Side-chain swaps in a nanobody modelled against a RelE/ParE family toxin

A phenylalanine on one of the target's helices was the most distinctive residue of the site, its ring lying where two loops of the starting nanobody came together. The target was a type II toxin-antitoxin system RelE/ParE family toxin from Bacillales. Every structure and binding outcome described here was computed rather than measured.

The target sequence was: MNRSIIWLPTVRAKLIQFRSERFTPEETFDFISQVVLEVEDYLMNPIIGKTYMEEFGEYKGITRIVVKKFRIYFEQVDGVFTIVALLFPGEK

The starting nanobody (VHH) was: QLQLVESGGGLVQAGGSMRLSCAASGTISMYVMGWHRQAPGKQRELVAKIGFRRTNYDDSVKGRFTISRDNTKNTVYLQMNSLKVEDTAVYYCAAMNVITREWVYWGQGTQVTVSS

Predicted structure:
Amino acid sequence: MNRSIIWLPTVRAKLIQFRSERFTPEETFDFISQVVLEVEDYLMNPIIGKTYMEEFGEYKGITRIVVKKFRIYFEQVDGVFTIVALLFPGEK
Amino acid sequence: QLQLVESGGGLVQAGGSMRLSCAASGTISMYVMGWHRQAPGKQRELVAKIGFRRTNYDDSVKGRFTISRDNTKNTVYLQMNSLKVEDTAVYYCAAMNVITREWVYWGQGTQVTVSS
């Protein structure tokens, strides 16, 4: 079964809003692009490593992984992984 | 502005092997890198792509072609084994903006000709 990843439009829109006082715009693009690449590498592995089902709050019951301190929430149906939310480093 | 330059193409007999290289003018670690090909009279098609580590191949080349990248040298490779006449095409290196998921930088292409 082929695996695929969909980033919901709202998630992509949020990701491009990431900012850090330590980054230029170019460094920011590089950084968020690395987050995307690492999330996709992680989820496309047939044996997904450590994941955690969220126990609290808005995303209770949704599976997450952590990449570069971003919390990435996803759902899986028939080999299709849909990224439904993300939280920035330090975001509640 | 990233510039991509392919090399290593040429004439090879069916059953032979060939290695293509793609030299980038700058850092490629933030891109999905890929090889596309276009045979005469056909649409350009994705042959192989590589993200952080994960590779993906067109079914017609699985088990015969291997894509790899060396981010420290800003270089991408395509090892092509067990070549067939059907592999004859111009091969293009490309880089994908992973946020927009569009192929945004392209090389000029290198001709690969497989003779029977």

Residues were numbered sequentially along each chain, not by an antibody scheme. In the starting model, binder Y31 in CDR1 and N97 and I99 in CDR3 surrounded that phenylalanine, target F29. Binder V98 rested against target S33, V36 and L37, while CDR2 covered the stretch from target L37 to M44. Each step compared a single swap with the parent, meaning the best design up to that point.

The first step was R101→G in CDR3, which was predicted to leave the nanobody a better binder than the parent. The arginine had formed a salt bridge with target E40, whereas the glycine only grazed target R12. Binder V98 gained a backbone hydrogen bond to R12, binder S29 lost one to target Q34, and binder F52 exchanged contact with target D41 for Q34. Removing the side chain may have let the loop settle against R12, outweighing the lost ion pair. The swap was carried forward.

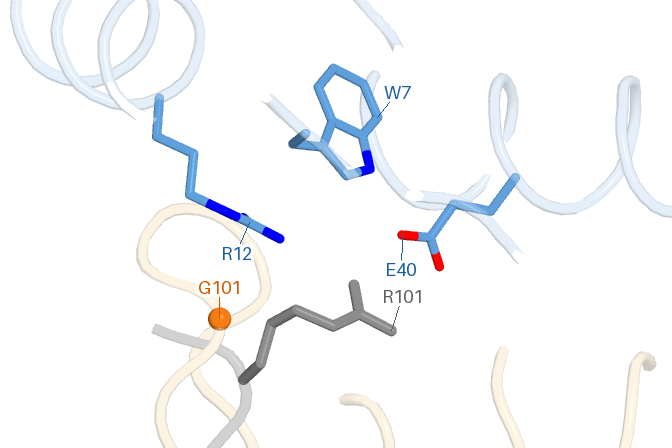
R101→G beside target W7, R12 and E40, with the old side chain gray, the new one orange and target residues blue. Only one of the repeated predictions is pictured each time, with dashes for its possible hydrogen bonds; the text follows the consensus of the predictions, so the two can differ.

The G51→I variant, altered in CDR2, showed far poorer predicted binding. The glycine had lain just within reach of target L37, and with isoleucine the nanobody could not be placed reliably on the target. A branched side chain probably found no room there, or disturbed a backbone shape that depended on glycine.

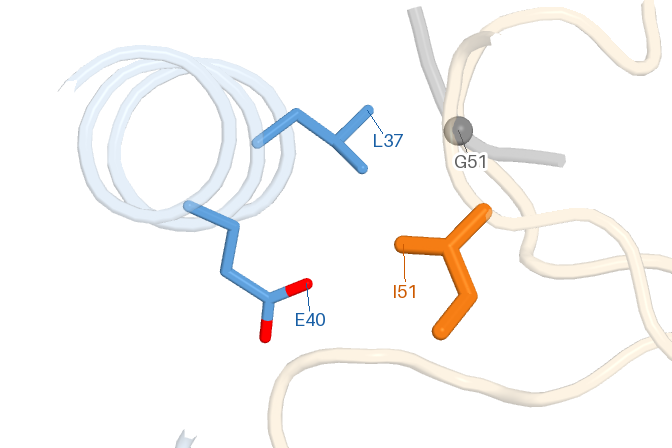
G51→I with target L37 and E40.

Of the parent and the CDR3 variant N97→V, the better predicted binder was the parent, by a wide margin. Valine lay against target F29 as asparagine had, but binder M30 and Y31 both lost contact with that ring, and binder F52 shifted from target Q34 to D41. The polar amide may have helped to arrange the loops around F29 in a way that a branched hydrocarbon could not.

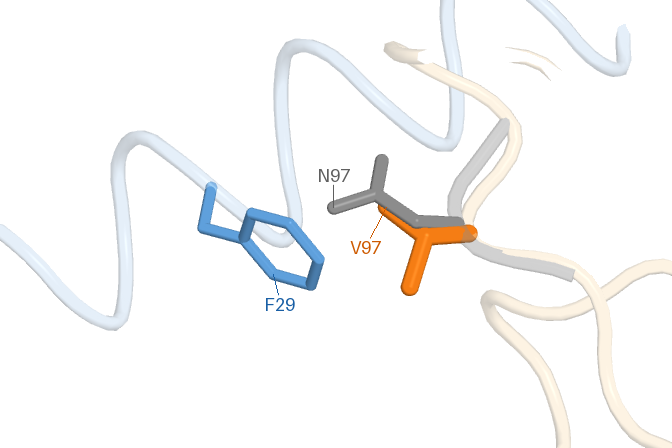
N97→V next to target F29.

Against the parent, G101→Y in CDR3 was predicted to weaken binding. Where glycine had only brushed target R12, tyrosine made a hydrogen bond to target E40. However, the backbone hydrogen bond from binder V98 to R12 disappeared, binder M30 left target F29, and binder F52 again moved from target Q34 to D41. As with arginine, reaching E40 seemed to cost more than it returned.

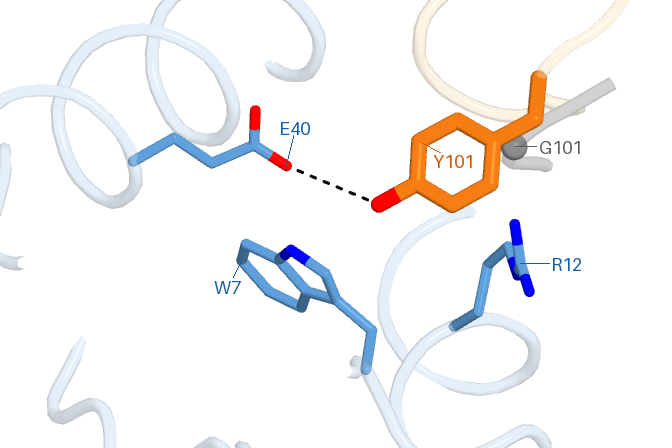
G101→Y among target W7, R12 and E40.

The R53→S variant in CDR2 showed much poorer computed binding. The arginine had been paired with target D41, and the serine variant yielded no dependable model of the complex. Serine, short and uncharged, could presumably replace neither the salt bridge nor the bulk of the original side chain.

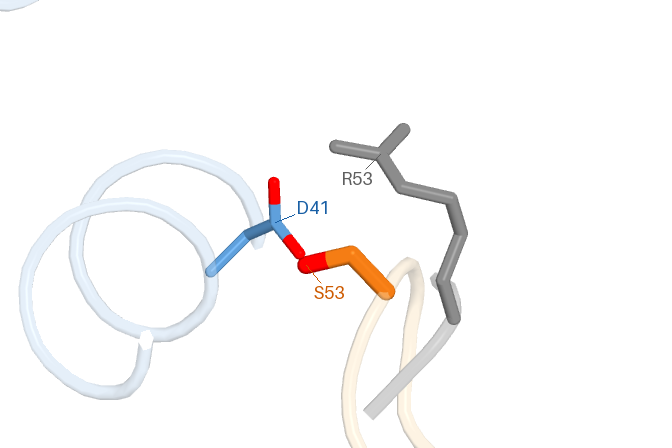
R53→S near target D41, with the variant laid onto the parent's pose.

Between the parent and the CDR1 variant Y31→A, the prediction strongly favored the parent. The tyrosine had leaned on target F29, and once it was cut back to a methyl group, no binding arrangement could be assigned with confidence. Aromatic rings offer each other broad nonpolar surfaces, and alanine probably left this side of F29 uncovered.

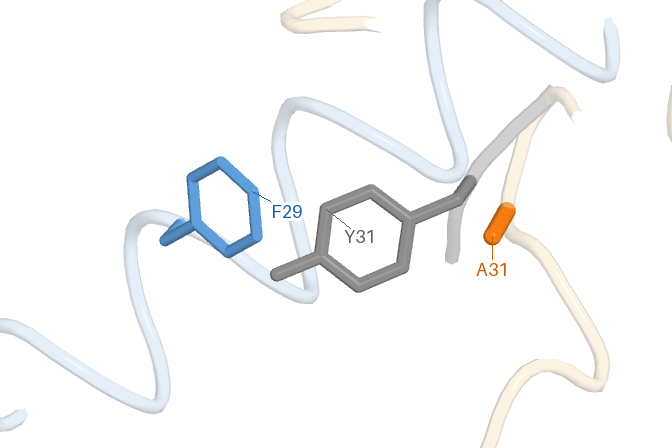
Y31→A and target F29, with the variant superimposed on the parent's pose.

The next swap, N97→I in CDR3, was predicted to make the nanobody a far poorer binder. Isoleucine kept the contact with target F29 but repeated the pattern seen with valine, including the loss of binder M30 and Y31 from the ring. Greater hydrophobicity at this position apparently did not make up for disrupting the neighboring contacts.

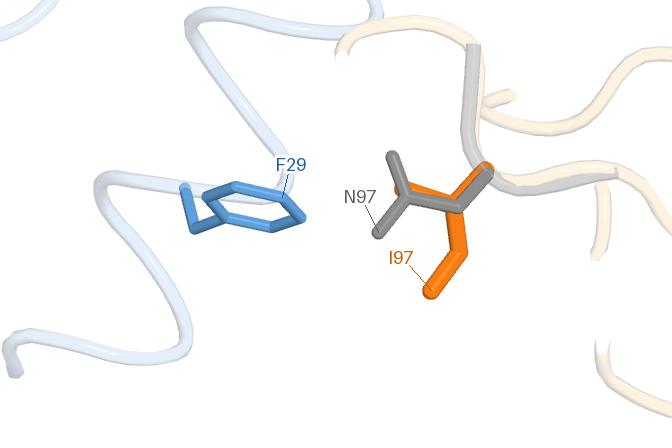
N97→I at target F29, with the parent laid onto the variant's pose.

The M30→Y variant in CDR1 showed essentially unchanged binding in the prediction. Methionine had touched target F29, while tyrosine lay against target D30 and Q34. One patch of contact appeared to have been traded for another of similar worth, and the parent was retained.

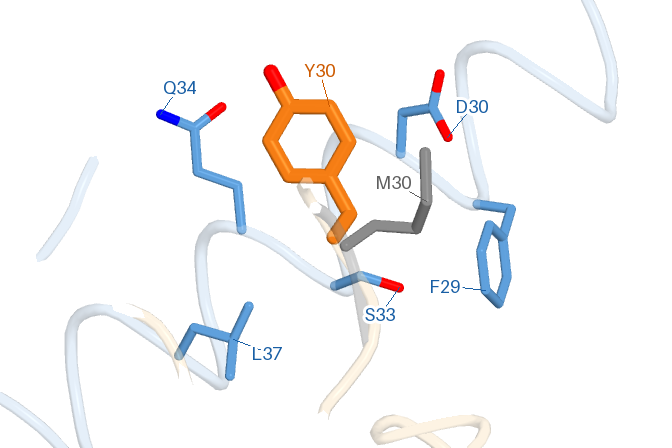
M30→Y alongside target F29, D30, S33, Q34 and L37.

Of the parent and the CDR1 variant V32→A, the better modelled binder was the variant, which became the new parent. Valine and alanine each made only marginal contact with target L37, so the contacts did not explain the gain. The smaller side chain may have eased crowding beneath the binding loops.

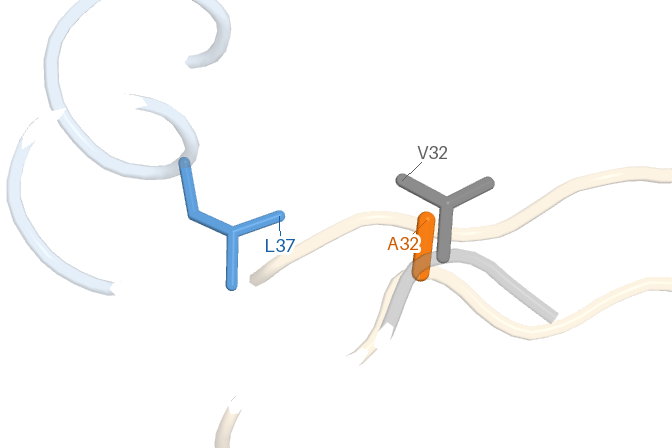
V32→A near target L37.

Against this parent, R53→Y in CDR2 was predicted to leave binding about the same. The salt bridge to target D41 gave way to a backbone hydrogen bond with the same residue, and binder R54 also came to rest on D41. A positive charge at position 53 thus seemed dispensable when a large side chain took its place, unlike the small serine. Arginine was kept.

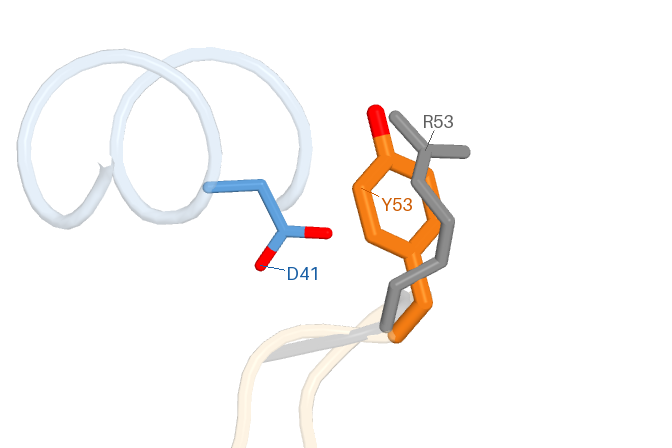
R53→Y beside target D41.

The R53→E variant showed far poorer predicted binding. The salt bridge with target D41 was gone, and the nanobody adopted a different pose, in which the glutamate lay against target P9. Repulsion between two carboxylates was a likely reason for leaving the original arrangement.

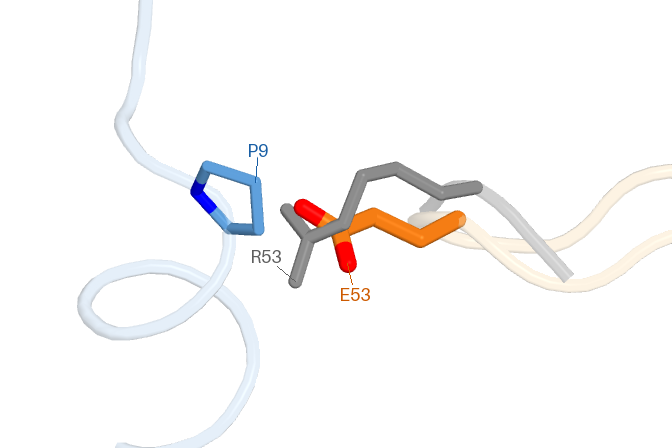
R53→E and target P9, with the parent superimposed on the variant's pose.

When Y31→L in CDR1 was set against the parent, the parent was computed to bind better. Tyrosine had made solid contact with target F29, which leucine scarcely reached, and binder M30 slipped from F29 to target Q34. Together with the larger penalty for alanine, this suggested that an aliphatic side chain could stand in only partly for the aromatic ring.

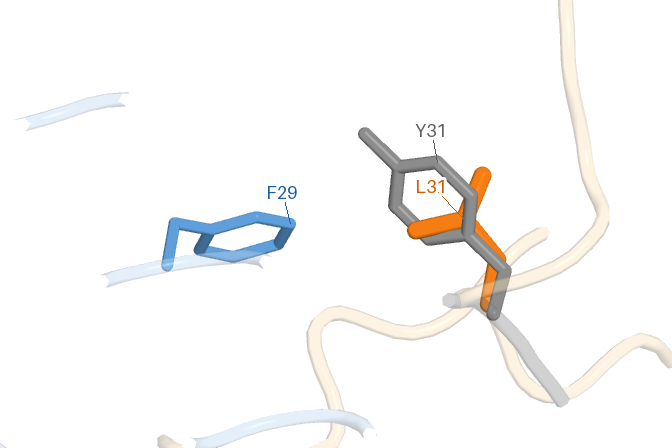
Y31→L next to target F29.

In CDR3, N97→Y was predicted to leave a much poorer binder than the parent. Asparagine had sat against target F29, but the tyrosine variant had no trustworthy placement from which to read contacts. A large ring probably did not fit this position, where the smaller valine and isoleucine had also been poorly tolerated.

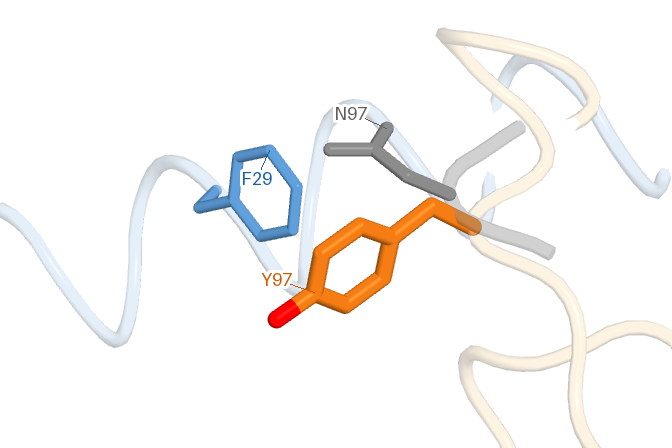
N97→Y with target F29.

The CDR1 variant M30→W showed poorer modelled binding. Methionine had contacted target F29 and D30 in this parent, and tryptophan contacted D30 and Q34. Tyrosine had made those same contacts without penalty, so they did not account for the decline, although the bulkier indole may have been harder to accommodate.

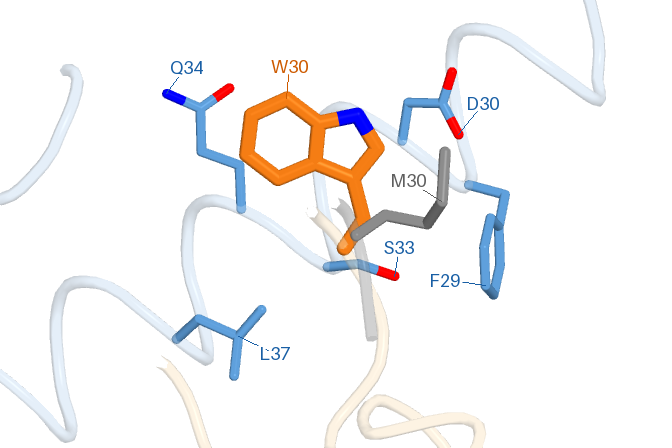
M30→W alongside target F29, D30, S33, Q34 and L37.

Of the parent and the CDR3 variant V98→E, the parent was expected to be by far the better binder. Valine had nestled among target S33, V36 and L37 while its backbone bonded to target R12, and glutamate gave no convincing complex. Burying a carboxylate on this largely nonpolar surface would strip it of water with little in return, which plausibly explained the result.

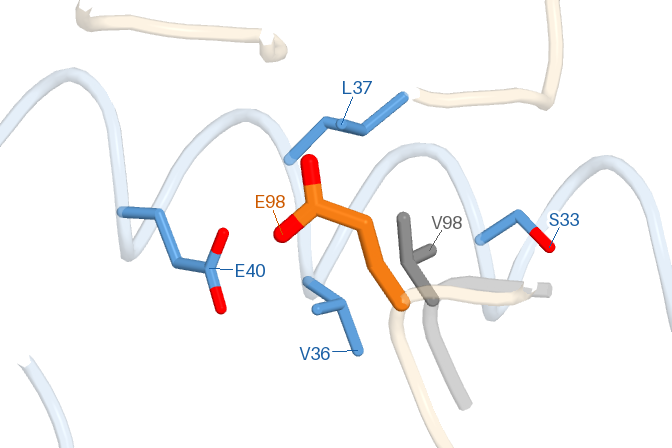
V98→E among target S33, V36, L37 and E40, with the variant laid onto the parent's pose.

Against the parent, F52→G in CDR2 was predicted to improve binding. Phenylalanine had spread across target Q34, L37 and E38, whereas glycine only skimmed L37 and D41. Binder R53 and R54, however, each gained a backbone hydrogen bond to target D41, and R54 also settled against it. The ring may have held the loop away from the aspartate, or the flexibility of glycine may have allowed a closer fit. This variant became the parent.

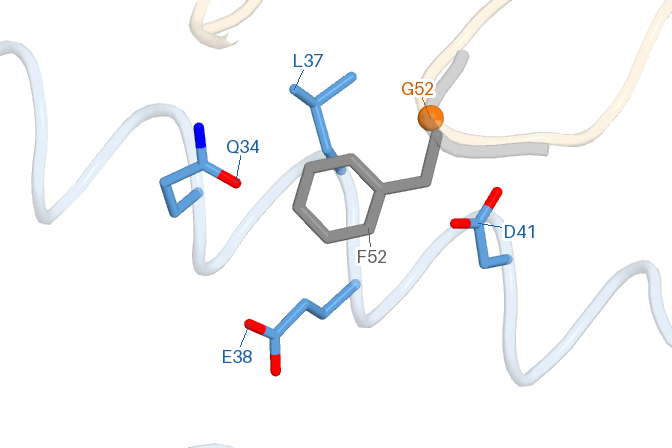
F52→G with target Q34, L37, E38 and D41.

The G101→R variant, which restored the starting residue in CDR3, showed poorer predicted binding. The light contact with target R12 was replaced by the salt bridge to target E40, but binder V98 lost its backbone hydrogen bond to R12, and binder R54 no longer packed against target D41. The preference for glycine seen in the first step therefore held in the altered background.

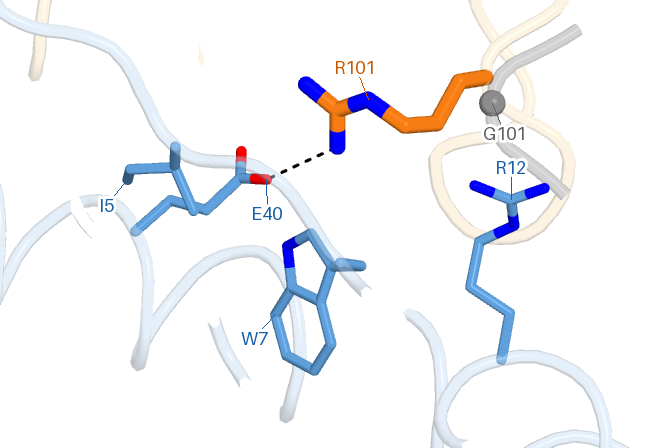
G101→R among target I5, W7, R12 and E40.

Between the parent and the CDR3 variant V104→I, neither was predicted to bind appreciably better. Both side chains lacked any consistent contact with the target, so the extra carbon presumably had nothing to act on. The parent was retained.

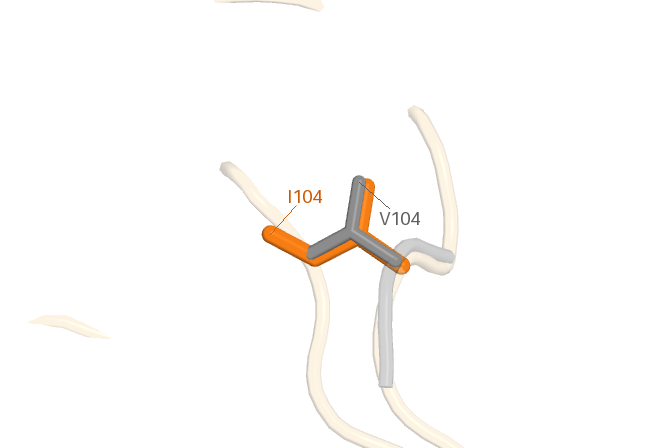
V104→I, with no target residue close enough to be drawn.

The best design overall carried R101→G, V32→A and F52→G, and it was predicted to bind far better than the starting nanobody, through a confidently modelled interface.

Its sequence was: QLQLVESGGGLVQAGGSMRLSCAASGTISMYAMGWHRQAPGKQRELVAKIGGRRTNYDDSVKGRFTISRDNTKNTVYLQMNSLKVEDTAVYYCAAMNVITGEWVYWGQGTQVTVSS

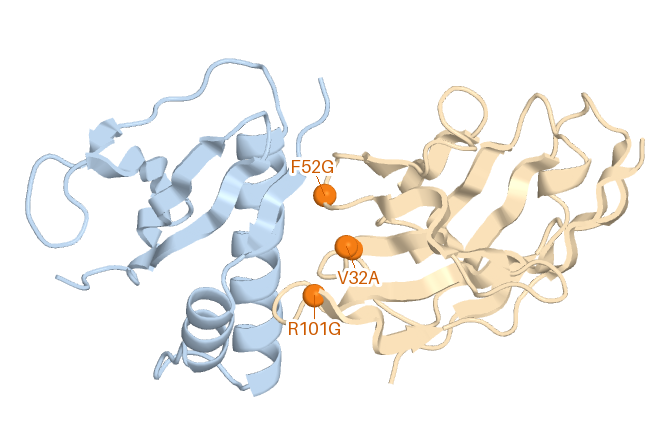
The whole final complex, with the target pale blue, the binder pale orange and the side chains that differ from the start as orange spheres.

Taken together, the predictions favored a binder that enclosed target F29 and brought its loop backbones close to target R12 and D41. Around F29, they preferred an aromatic ring at binder position 31 and the small polar asparagine at 97, with methionine or tyrosine at 30. Binder V98 supplied a compact nonpolar side chain for target S33, V36 and L37. Binder I99, which was never varied, covered target I16, F29 and I32, and both V98 and I99 made backbone hydrogen bonds to R12. At target D41, a large side chain at binder position 53, arginine or tyrosine, was favored, beside the unvaried R54, which extended to target M44 and N45.

The predictions also favored small residues at several binder positions, namely glycine at 51, 52 and 101 and alanine at 32. They disfavored glutamate at 53 or 98, serine at 53, smaller aliphatic residues at 31, hydrophobic replacements at 97 and tryptophan at 30. At 52 and 101, they argued against large side chains whose own contacts came at the expense of backbone hydrogen bonds nearby.